User: Which surface of this bacterial 1,4-beta-xylanase does the minibinder cover?

Target: MIMKSFYLLSLFCFSLAYAQEKIPVKHQKWNFTSFREGSVVRDKKEGLLLDNVSLPEIELYKAKGDTKTNKAMVICPGGGLYFLAYEKEGTVLAKKLASKGITAVVLKYRTYPREGSVIKWVDNLWQTSAIVDSAKTILPYSTKDALRAIEMIRKNASKYEVDPNKIGLMGFSAGGAVTMQAAYEATENNQPNFIAPIYPWMAIVAPHKVPSNKPPAFISCANDDPLELASPSVTIYEDWIAAGAEADLHMFSKGGHGFGTNKLGIPVDRWSDLLVDWILSL

Starting binder: MFDFKKLGGSSEESIRWIFHLLAYVLGSPLVTVKNKDGEWITFDVSDAEDMKKMIKLIKELKS

Predicted structure:
Amino acid sequence: MIMKSFYLLSLFCFSLAYAQEKIPVKHQKWNFTSFREGSVVRDKKEGLLLDNVSLPEIELYKAKGDTKTNKAMVICPGGGLYFLAYEKEGTVLAKKLASKGITAVVLKYRTYPREGSVIKWVDNLWQTSAIVDSAKTILPYSTKDALRAIEMIRKNASKYEVDPNKIGLMGFSAGGAVTMQAAYEATENNQPNFIAPIYPWMAIVAPHKVPSNKPPAFISCANDDPLELASPSVTIYEDWIAAGAEADLHMFSKGGHGFGTNKLGIPVDRWSDLLVDWILSL
Amino acid sequence: MFDFKKLGGSSEESIRWIFHLLAYVLGSPLVTVKNKDGEWITFDVSDAEDMKKMIKLIKELKS
């Protein structure tokens, strides 16, 4: 009579491990056709990919343990504004930050809508030769989702046990572009208090002066990024320093694009430890 | 499958991101392109030097 007890405990533990708080982000309707949100697991390295996000939300990872702080970080996954690398560039880091006493918030921001098969969609992009311009059309909506997420957390800071003046914004690749655009467009109620653009796709971000609130910046990229994101990452650092703002720059000779939370067995693997130390020092 | 000749008119930024997204959704960074001499050349677009070489070849196919 012992055989069924193990099965029930296994299901119960699995259900508890899955339960995370997900909160819709209030947003204005957009002019795009919305399609059913898609999800796929590509492999262990890439993890979960999301696409056709038309209903933005946040996923909250509350700070834990004896080292708990009142600091929060909003994380914008990459994926070229067509996909979200939700685990590699989102939830995996969020769990790490929470275990280090930093409340983490993964933002499922709106992405460019895709009708039909992946191959048909890629063929259409190919024929238009306008992938950069298409990304620029969706970036305003993704940016508003990030600004709204910060506003939600700040407005409800007591409920989330965070300091409303210690809310950061970070992102990977295209999520780094969302981070920078949001920092540039922010107003008093939704401005990030610190930022971390990681291999940010700056080509889709309009030129802008360093924000007047001069949020401290943590910037990182690999020099061998095949998307050529290293030089624009250094430019952000140079602009911050020229404006008298605080910035940390961590460039690695090797890592490629999209290393996220992957362990490559080389020095770039340390970037997220440096990020944690940096956040704690603020 | 894809018409590489049409890509030769695209900006390098667009070509880099098209192949990044292809590798992302198809789960492989390998792209095989037929050159002017009819030879098939395979590039790893996760490698910065291979990406540059591939773009150069694609631009030559346009002309």

Advisor: The binder's second helix lies across a largely hydrophobic patch that includes target F83, V122, W126, I131, W201 and L227, bordered by charged residues. All structures and binding effects discussed here are inferred by computation, not measured.

User: Binder F4, L7 and L22 rest on target W126, and binder A48 on target D224 and P226. What do F4H, L7R, L22I and A48F do?

Advisor: Predicted binding is far weaker. No reliable pose emerges, so contacts cannot explain the loss.

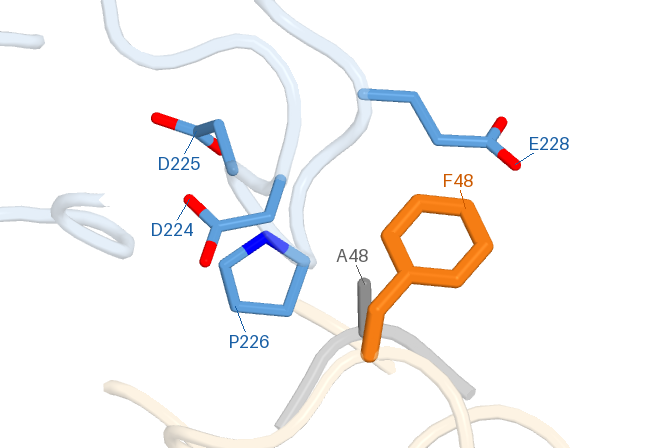
A48F beside target D224 and P226, with the old side chain gray, the new one orange and target residues blue. Dashes in these pictures mark polar contacts in a single prediction; only those that persist from model to model count as bonds in the text.

User: What about F2L, L7V, S14W and A48R? Binder F2 also touches target W126, while S14 grazes target S129, I131 and V132.

Advisor: The calculation strongly disfavors this mutant. Binder R48 gains a salt bridge to target E228 while binder R16 loses its own, suggesting competition, though no substitution is isolated.

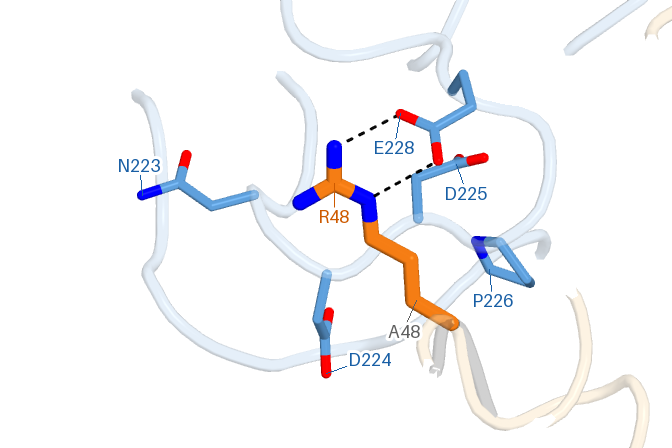
A48R near target D224, P226 and E228.

User: And F2Y, K6Q, S10Q and E13L? K6 has no lasting contact; S10 and E13 hydrogen-bond to target S129 and W201, respectively.

Advisor: Together they are predicted to be very harmful. The binder cannot be placed with confidence. Leucine cannot keep the hydrogen bond to W201, which may contribute.

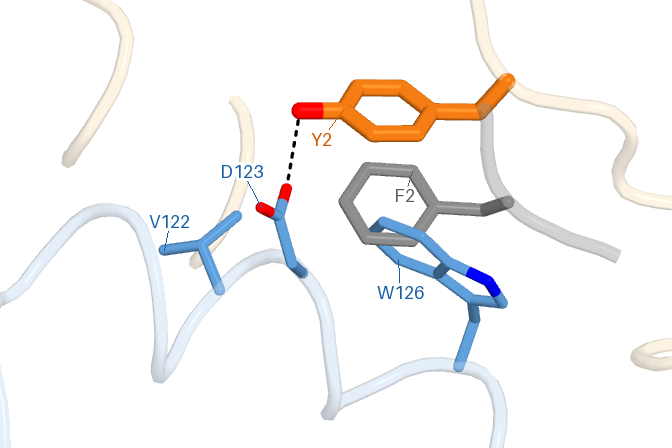
F2Y near target V122, D123 and W126.

User: What does F2I do alone, where phenylalanine meets target V122 and W126?

Advisor: It is predicted to be harmless but no improvement, so it is not kept. Isoleucine still reaches W126, suggesting that the ring is dispensable.

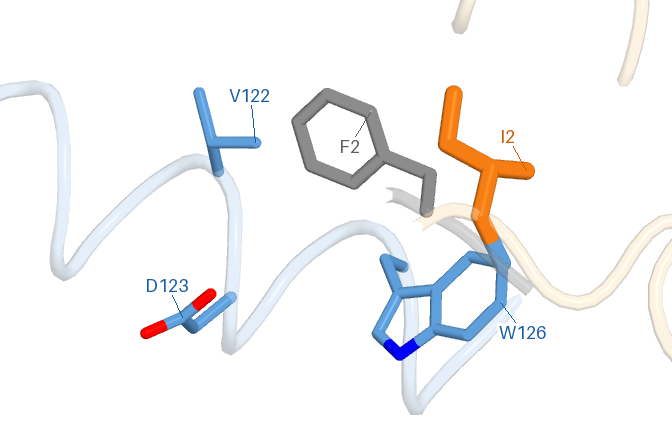
F2I beside target V122 and W126.

User: Binder L26 brushes target I119. How does L26K fare?

Advisor: Predicted binding is about the same, and the parent sequence stays. The lysine finds no steady partner, and the leucine probably contributed little.

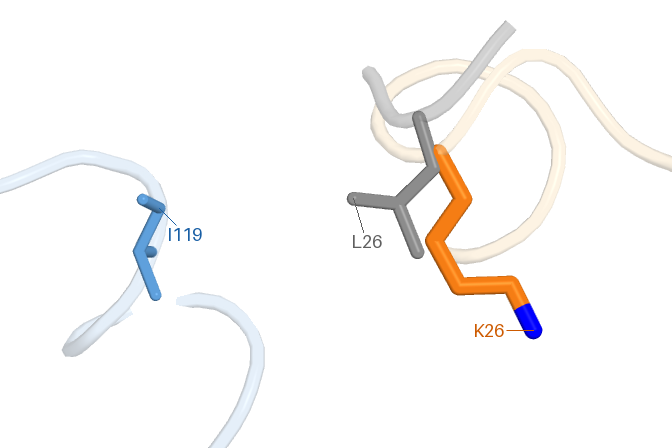
L26K near target I119.

User: What of L7Y, S10L, I18V and H20A? I18 sits against target W126 and I131, and H20 against target L227.

Advisor: This set is expected to reduce affinity. Binder L10 now meets W126, but V18 and L22 lose it and Y7 only skims it. Poorer coverage of that ring may be responsible.

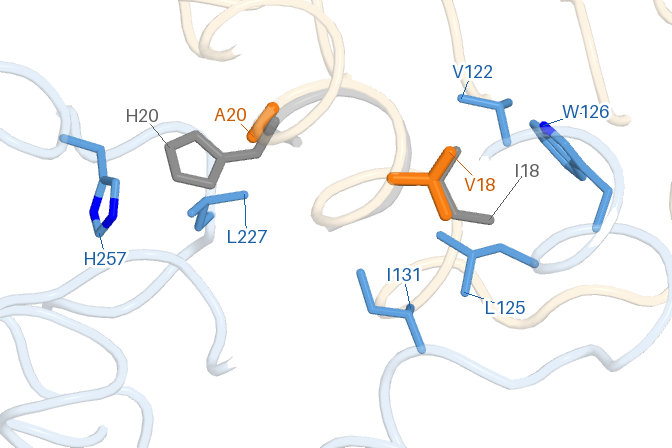
I18V and H20A among target W126, I131 and L227.

User: M51, in the binder's third helix, lightly touches target P226 and L227. What happens with M51Q?

Advisor: It is predicted to diminish binding sharply, and no dependable pose remains. Such slight contacts do not explain this; perhaps methionine supports the binder's own fold.

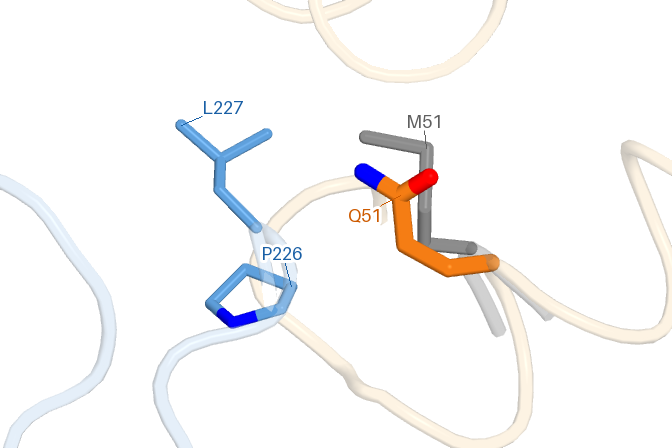
M51Q beside target P226 and L227.

User: And S46E, in a binder loop that just reaches target P226?

Advisor: Predicted binding is weaker. Glutamate makes only glancing contact with target K45 and P226, leaving the reason unclear.

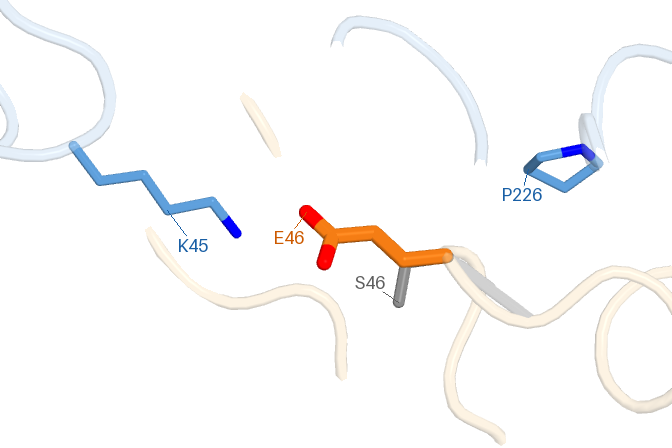
S46E near target K45 and P226.

User: What about S14D, where serine grazes target S129, I131 and V132?

Advisor: This substitution is expected to enhance affinity, and it joins the parent sequence. Aspartate rests against V132 and hydrogen-bonds to the backbone of I131 and V132. Its short carboxylate side chain probably suits those backbone NH groups.

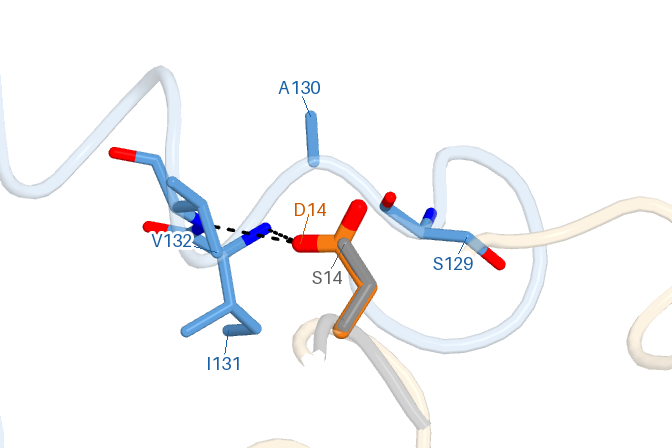
S14D beside target S129, I131 and V132.

User: On that parent sequence, what do M1E, F2I, L26K and W40E do? M1 and W40 lack steady contacts, F2 touches target W126, and L26 brushes target I119.

Advisor: They are favored by the calculation, and all four carry forward. Binder K26 now lies against target V122 and forms a salt bridge with target D123. I2 retains W126, E1 skims it, and E40 has no stable partner. The bridge may help, but F2I and L26K were each neutral in the starting binder, so the credit belongs to the combination.

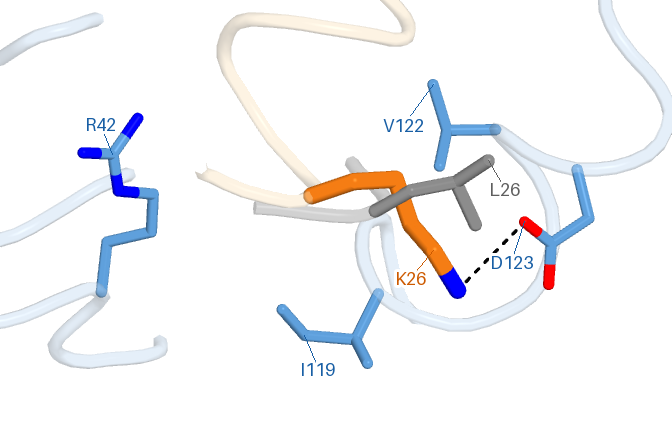
L26K among target I119, V122 and D123.

User: Binder E13 touches target V132 and hydrogen-bonds to target W201. What does E13R do?

Advisor: It is expected to reduce affinity greatly. Arginine contacts target V132 and A203 but loses the hydrogen bond, probably because the tryptophan's ring NH needs an acceptor.

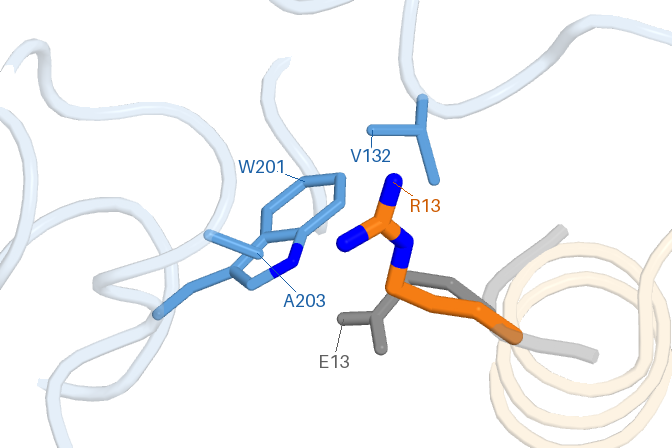
E13R near target V132, W201 and A203.

User: How about W17Y, H20V, Y24L and K26H? W17 nestles among target G80, I131, W201 and L227, H20 meets target L227 and H257, Y24 hydrogen-bonds to target E46, and K26 pairs with target D123.

Advisor: Predicted binding is much weaker. Binder Y17 hydrogen-bonds to the G80 backbone but loses I131 and L227, while V20 keeps its neighbors. The bonds to E46 and D123 also disappear. Any of these losses could matter.

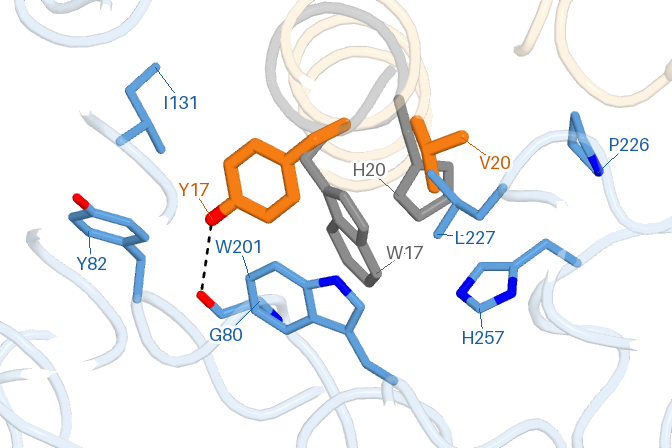
W17Y and H20V among target G80, W201, L227 and H257.

User: And I2W, D14E, H20L and L21E? L21 lies against target F83 and L125, while the others hold the contacts already described.

Advisor: This mutant is strongly disfavored by the calculation. Binder W2, E14 and L20 preserve the earlier contacts, but E21 only grazes target G79 and F83. A charge in this hydrophobic site is a plausible cause, though it is not tested alone.

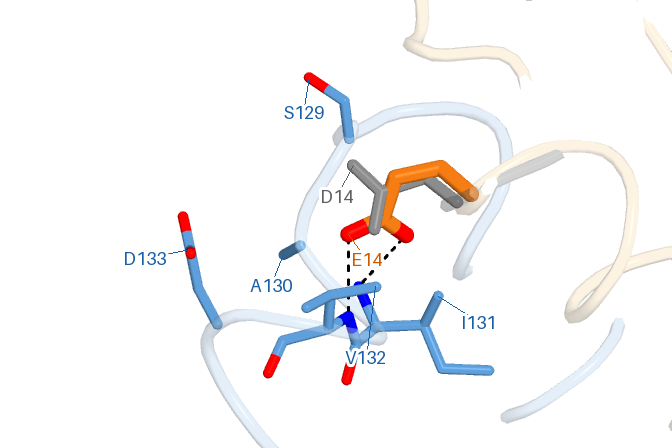
D14E beside target A130, I131 and V132.

User: What does S46A do to the serine that brushes target P226?

Advisor: It is predicted to be harmless, with no gain, and is not kept. Alanine brushes P226 too, so the hydroxyl seems unnecessary; glutamate's earlier penalty may reflect size or charge.

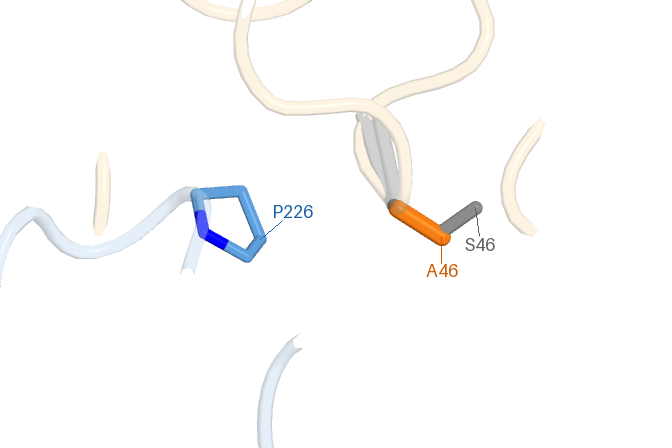
S46A near target P226.

User: What about E1I, Y24E, M51F and K52G? Y24 lies against target E46, L49, F83 and A85, while E1, M51 and K52 skim target W126, P226 and E228, respectively.

Advisor: The set is predicted to be very harmful. Binder E24 forms salt bridges with target R42 and K88 but gives up the tyrosine's packing. That may be a poor trade, and glycine may also loosen the binder's third helix.

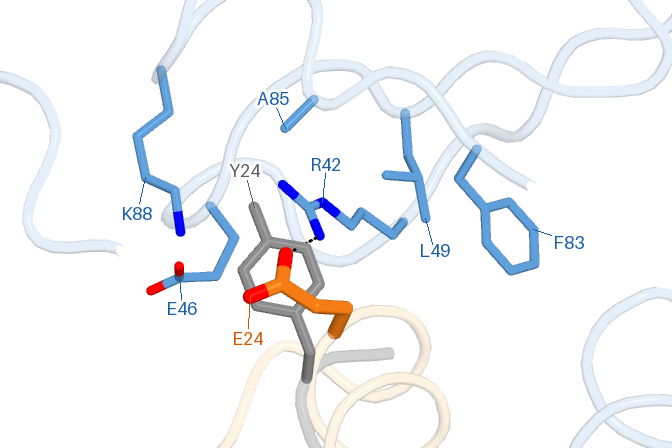
Y24E among target R42, E46, F83 and K88.

User: Which design comes out best overall?

Advisor: The one carrying M1E, F2I, S14D, L26K and W40E, whose predicted binding is far stronger than the starting binder's.

Final binder: EIDFKKLGGSSEEDIRWIFHLLAYVKGSPLVTVKNKDGEEITFDVSDAEDMKKMIKLIKELKS

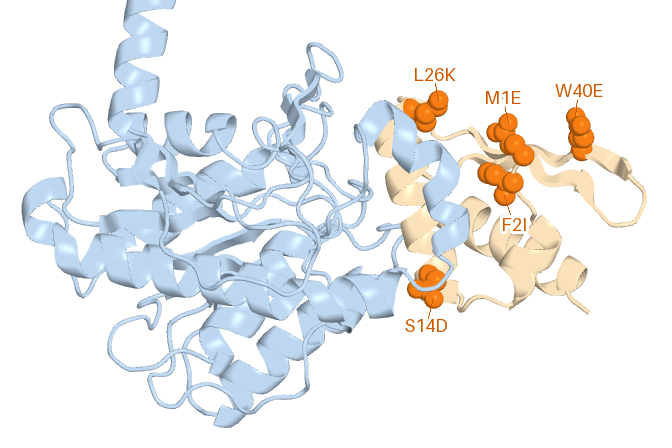
The final complex, with the target pale blue, the binder pale orange and substituted side chains as orange spheres.

User: What does this target want from a binder?

Advisor: The predictions favor an interface carried by the binder's second helix. Its center is hydrophobic: W17 against target I131, W201 and L227, and I18, L21, L22 and V25 over target F83, V122, L125 and W126. Binder Y24 adds aromatic packing and a hydrogen bond to target E46.

Around that center, they favor hydrogen-bond acceptors at binder position 13, for target W201, and at position 14, for the backbone of target I131 and V132. Single substitutions support both. Positive side chains at binder 16 and 26 pair with target E228 and D123, although their individual value is less certain.

They disfavor arginine at binder 13, glutamate at 46 and glutamine at 51. On the weaker evidence of combined substitutions, they also argue against shrinking the aromatics at 17 and 24 or placing negative charge at 21 or 24.